# Reshaping a nanobody against an Xre type transcriptional regulator

The starting design is a nanobody that sits against a largely helical surface of an Xre type transcriptional regulator from the Rhizobium/Agrobacterium group.

Target: MSRVKDDPSGNAVDVSTLKALSFQERLAIGLRRLKAERGLSNKDLAEQLGVSEAYMSQVTRAMRDVKLSTLDKMQREWNVIIEDLLRVTEDDLSRIEALKAHRGKKKAPETTS

Starting nanobody: QVKLQESGGGLVQPGESLTLSCAVSVRLFSIIIMGWYRQAPGKQREMVASIFSNGYANYLDSVKGRFTVSRDNTKNTVKLQMNSLKPEDTAIYYCNALIFTDDGLESYWGQGTQVTVSS

Modelled complex:
Amino acid sequence: MSRVKDDPSGNAVDVSTLKALSFQERLAIGLRRLKAERGLSNKDLAEQLGVSEAYMSQVTRAMRDVKLSTLDKMQREWNVIIEDLLRVTEDDLSRIEALKAHRGKKKAPETTS
Amino acid sequence: QVKLQESGGGLVQPGESLTLSCAVSVRLFSIIIMGWYRQAPGKQREMVASIFSNGYANYLDSVKGRFTVSRDNTKNTVKLQMNSLKPEDTAIYYCNALIFTDDGLESYWGQGTQVTVSS
Repeated sequence: MSRVKDDPSGNAVDVSTLKALSFQERLAIGLRRLKAERGLSNKDLAEQLGVSEAYMSQVTRAMRDVKLSTLDKMQREWNVIIEDLLRVTEDDLSRIEALKAHRGKKKAPETTS
Repeated sequence: QVKLQESGGGLVQPGESLTLSCAVSVRLFSIIIMGWYRQAPGKQREMVASIFSNGYANYLDSVKGRFTVSRDNTKNTVKLQMNSLKPEDTAIYYCNALIFTDDGLESYWGQGTQVTVSS
């Protein structure tokens, strides 16, 4: 039931944040979305890609510098457009900004400690 | 467990310098953003400086040119060099790290270190 926006607006704050995110980090953000959208685990993605779960976990935690050829495999084996996988969405940026700024009102200490 | 420990706070005169340091105890996780926030009495916490894993840094306008943030990814430490300190810089300074876990991006905070600049 979710609606996909077709016309993303430019965002000056978004541009600064995007420039500061490495491609490993952008990939990790995109993988979280992919896993949620498809209900897949690191194990599932690793099996589809032909890599170990440990490798996949390192990628999802932005701890692995993947080769360009690995991106080709991801696009093929996961049936994704790699540019879409690497694209940081406005929802992703909002989440990052909330974590950076503690923008929301702080209620219980659980979320800050 | 992820633990952040600040050091380097203290009482100084206007125009003096301090260096804050924060060590992040983390293994097996990537730290995407490290930063320094401050909170003066009766005010909201504000970002002072942040630094991404690739070294790109951002600063609060009022501290630009006076403060420098740096990061050592081998030691998972972040430092804030504070020069030309002013009374309005008086606050509790908190270290912050945004860390990728298998469950997503999570934010961790230190307990804070007091910086007091005499008026």

Numbering is sequential along each chain, with no antibody scheme. In the binder's CDR3 loop, F100 nestles among target E25, A28, I29, R61 and A62, while D102 forms a salt bridge with R61. CDR1 also meets R61, CDR2 covers target A20 and L21, and framework Y37 reaches target K100.

All structures and binding effects here are computed, not measured, and may be mistaken. Each candidate is compared with its parent, the best design so far.

## F100I and D102E

What happens when CDR3 takes a smaller hydrophobic residue and a longer acid? The pair is predicted to be harmless but no better, so the parent stays. I100 loses target I29 and A62, and E102 keeps hydrogen bonds to target N42 and S57 but loses the salt bridge. The pose shifts, bringing binder L105 against I29, which may compensate.

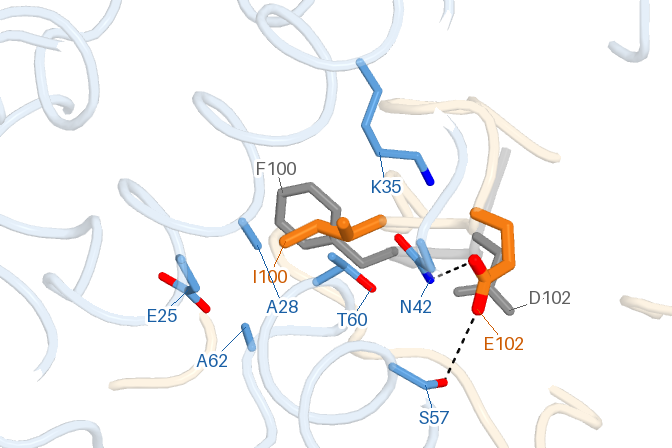
F100I and D102E near target E25, N42 and S57, with old side chains gray, new ones orange and target residues blue. Here and below, any dashes link polar atoms that lie close in one sampled model; the text follows the consensus of the predictions, so the two can differ.

## S30N, N54D and T101S

How does a modest polar replacement in each CDR fare? The candidate ranks far lower, with no reliable pose. In the parent, S30 rests on target A62, while N54 and T101 only graze the target. Those light contacts do not explain so large a drop.

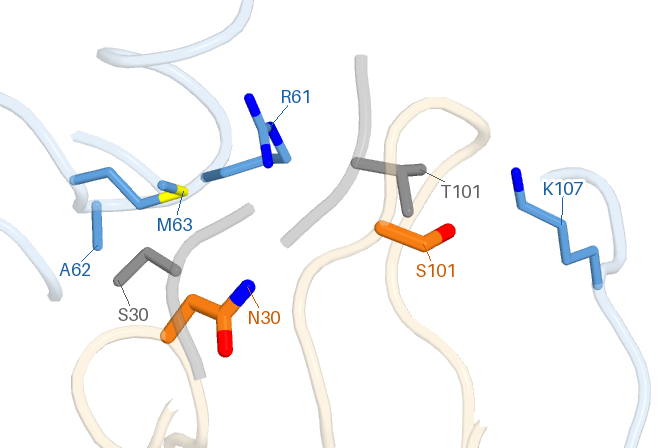
S30N and T101S beside target R61, A62 and M63.

## S30D and D102N

Can a negative charge move from CDR3 to CDR1? The move is predicted to be very harmful, leaving the pose uncertain. Neutral asparagine cannot reproduce the salt bridge to target R61, and D30 puts charge where serine met target A62. Either could contribute.

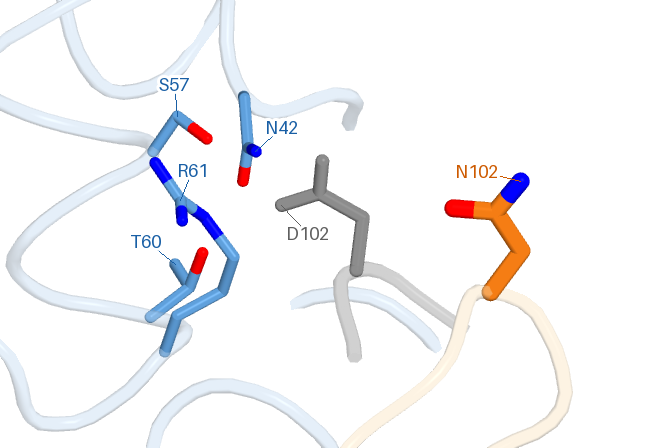
D102N, overlaid on the parent's pose, with target N42, S57 and R61.

## I33V and Y56N

What comes of smaller side chains in CDR1 and CDR2? The candidate ranks about level, and the parent stays. V33 loses isoleucine's contact with target K100 and the pose shifts, but N56 still rests on target A20. Neither larger side chain appears essential.

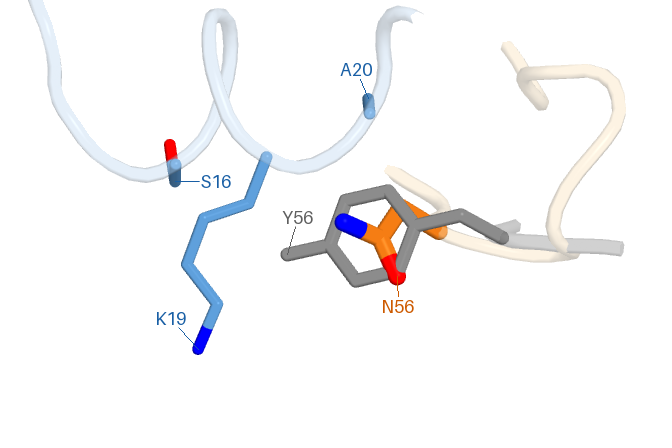
Y56N beside target S16, K19 and A20.

## L28F, S53N and D102H

Is there room for a larger residue in each CDR? This combination comes out far behind in the prediction and cannot be placed confidently. Histidine removes the charge that paired with target R61, while asparagine may disturb the hydrogen bond from binder S53 to target E25. L28 bonded to R61 through its backbone, so phenylalanine's part is unclear.

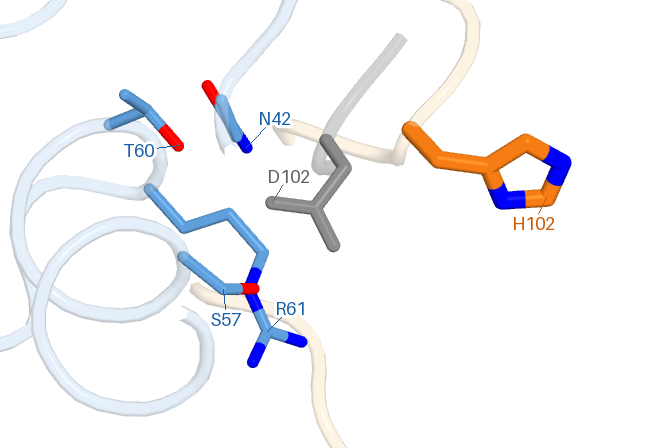
D102H among target N42, S57, T60 and R61.

## S50I, F52R and Y56Q

Suppose CDR2 gains an isoleucine and trades its rings for polar side chains: what follows? The replacements are predicted to destabilize the complex greatly, and no dependable pose emerges. Binder F52 covered target A20 and L21, a nonpolar patch that probably suits arginine poorly. Y56 also lay on A20, and S50 brushed target K100, so the cause may be shared.

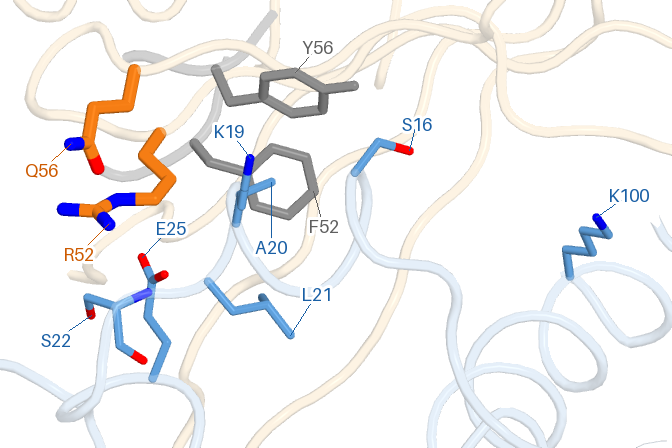
F52R and Y56Q near target K19, A20 and L21.

## L28S and S107T

What about serine in CDR1 and threonine in CDR3? The candidate ranks lower. S28 preserves the backbone hydrogen bond to target R61, but T107 only skims target L99, where serine packed. Framework Y37 and W109 also lose contacts with target K100 and H102, perhaps because the branched threonine nudges that edge away.

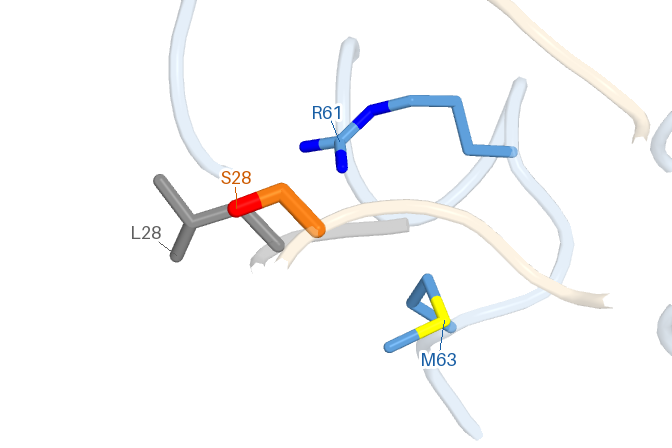
L28S beside target R61 and M63.

## I32Y and L98M

How do a ring in CDR1 and a flexible methionine in CDR3 compare with the branched originals? They rank far lower, without a trustworthy pose. Binder I32 lay against target L21 and E25, and L98 against target L99 and K100. Tyrosine may crowd its site, though methionine could also fit poorly.

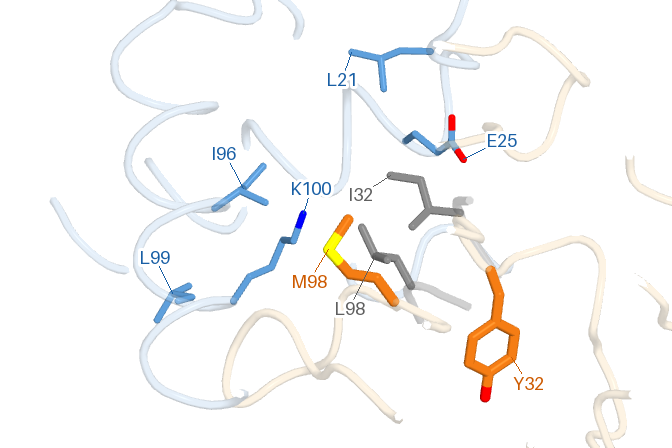
I32Y and L98M with target L21, E25, L99 and K100.

## L28G and S30G

What if two CDR1 side chains disappear? The candidate comes out ahead in the prediction and becomes the parent. Position 28 gives up its hydrogen bond to target R61, while position 30 trades packing on target A62 for a backbone-to-backbone bond with R61. Glycine permits unusual backbone angles, which may let the loop settle more comfortably.

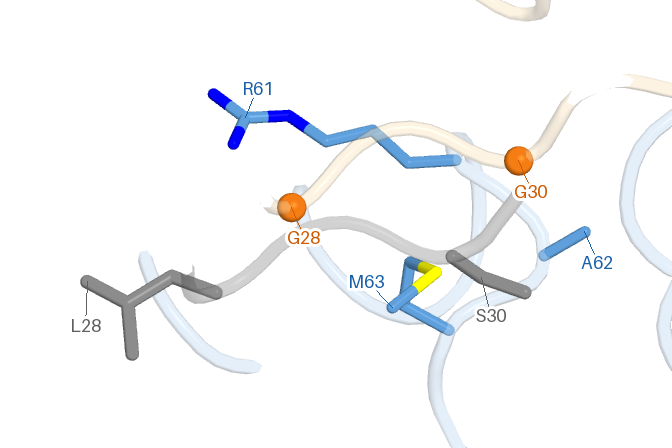
L28G and S30G alongside target R61, A62 and M63.

## L105P and Y108H

Does the far end of CDR3 accept proline and histidine? The pair is predicted to be very harmful, and the pose is unresolved. Binder L105 began against target I96 and L99, whereas Y108 only brushes target K106 in the parent. Proline shortens the hydrophobic reach and constrains the backbone, making it the likelier cause.

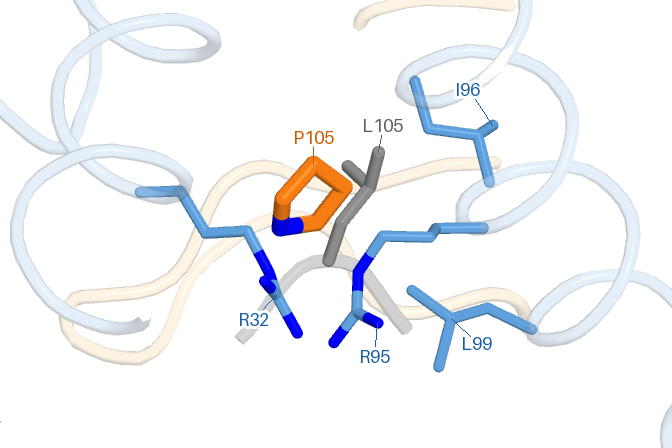
L105P near target R32, I96 and L99.

## G28R, S53E and S107I

What do new charges in CDR1 and CDR2 do alongside a CDR3 isoleucine? The candidate ranks far lower and has no convincing pose. Binder S53 hydrogen-bonded to target E25, so glutamate there probably brings like charges together. Positions 28 and 107, which lightly touched target R61 and L99 respectively, also gain bulk.

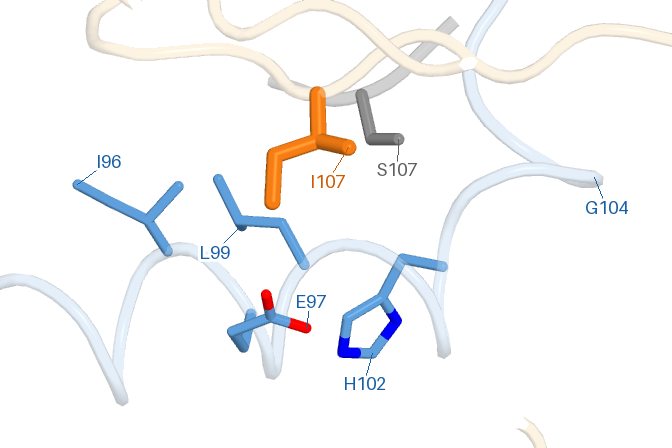
S107I near target I96, L99 and H102.

## G28D and F100L

How does an acid in CDR1 combine with leucine in CDR3? Together they are predicted to destabilize the complex. D28 restores a backbone bond to target R61, but L100 loses the ring's contacts with target I29, R32 and A62, and the pose shifts. Like isoleucine earlier, leucine seems to underfill this site, although that earlier candidate held level.

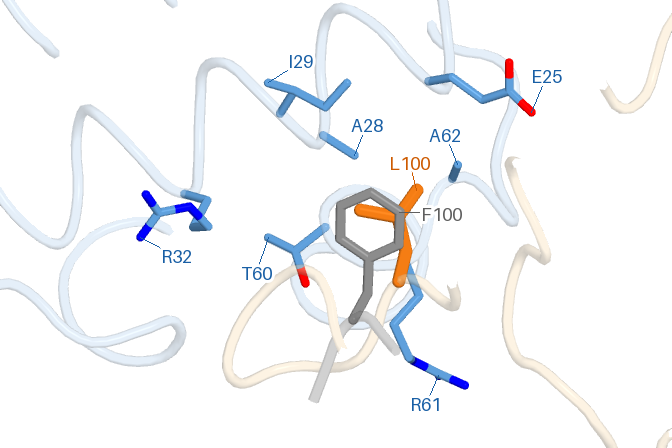
F100L among target E25, A28, I29, R32 and R61.

## F29Y and I31L

Do two conservative CDR1 replacements matter? They are predicted to be helpful, and both join the parent. Y29 leans on target R61 as phenylalanine did, and L31 remains barely in reach of target E25. CDR3 even loses contacts with target R32, so the contacts leave the gain unexplained.

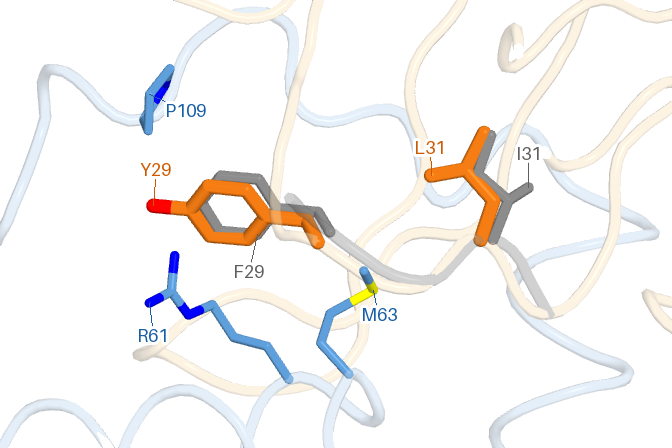
F29Y and I31L with target R61 and M63.

## G28L, Y29G and I32L

What happens when CDR1 regains L28, takes glycine at 29 and adds leucine at 32? The candidate ranks higher and becomes the parent. L28 recovers its backbone bond to target R61, though G29 gives up packing there. L32 exchanges target L21 for E25 and I96, and binder D102 gains contacts with target N42 and R61. Adjacent glycines may ease this arrangement, but no replacement is tested alone.

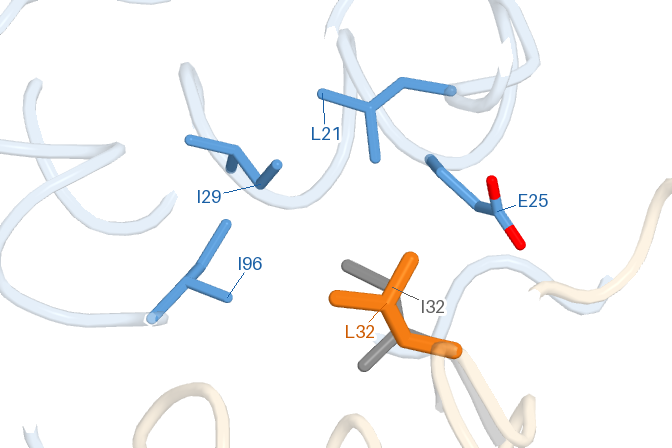
I32L among target L21, E25, I29 and I96.

## L28Y, G30R and Y108A

How do larger CDR1 residues fare with a trimmed CDR3 side chain? They come out far behind in the prediction. R30 keeps the backbone bond to target R61 and adds a salt bridge to target E25, yet Y28 loses its own bond to R61 and binder L32 leaves target I96. Position 108 has no steady contact either way. An added salt bridge may not repay disruption nearby.

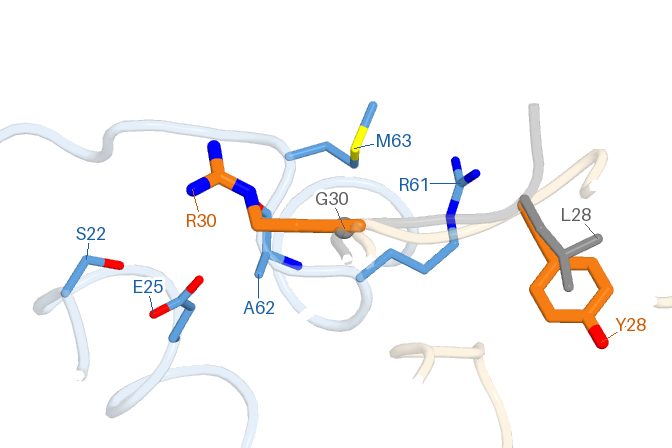
L28Y and G30R near target E25, R61 and A62.

## I33D, S53V and F100W

What results from an acid in CDR1, valine in CDR2 and a bigger CDR3 ring? The set is predicted to destabilize the complex substantially. D33 trades packing on target K100 for a salt bridge with target R103. V53 cannot keep serine's hydrogen bond to target E25, although W100 forms one. The pose shifts and binder Y37 loses its bond to K100's backbone, suggesting that the new pairings cost overall fit.

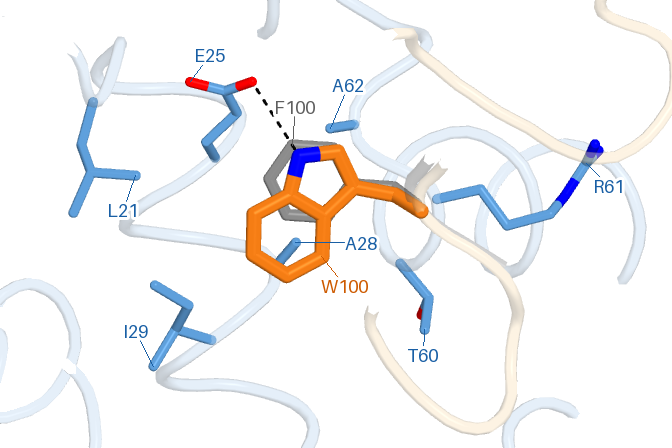
F100W among target E25, I29, R61 and A62.

## The resulting design and what the target favors

The best design carries F29G, S30G, I31L and I32L, all in CDR1, with leucine back at 28. It ranks far higher than the start, and its interface is predicted confidently.

Final nanobody: QVKLQESGGGLVQPGESLTLSCAVSVRLGGLLIMGWYRQAPGKQREMVASIFSNGYANYLDSVKGRFTVSRDNTKNTVKLQMNSLKPEDTAIYYCNALIFTDDGLESYWGQGTQVTVSS

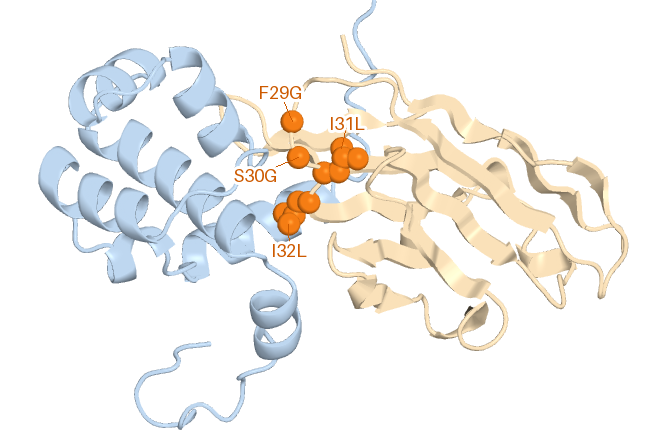
The final complex, with the target pale blue, the binder pale orange and side chains that differ from the start as orange spheres.

The predictions favor a binder that surrounds target R61. A glycine-rich CDR1 offers it backbone hydrogen bonds from positions 28 and 30, while D102 supplies a countercharge and bonds to target N42 and S57. Phenylalanine at 100 spans from R61 to target E25 and I29, although isoleucine is tolerated alongside E102.

Around that center, the favored binder has a small hydrogen-bond donor at 53 for target E25, an aliphatic residue at 32, and a ring at 52 over target A20 and L21. Its leucines at 98 and 105 meet target L99, and Y37 holds target K100. Positions 33 and 56 appear more forgiving.

The predictions disfavor candidates that remove the acid at 102, replace S53, enlarge position 30, or introduce tyrosine at 32, arginine at 52 or proline at 105. Each of those replacements comes with others, so these cautions remain inferences.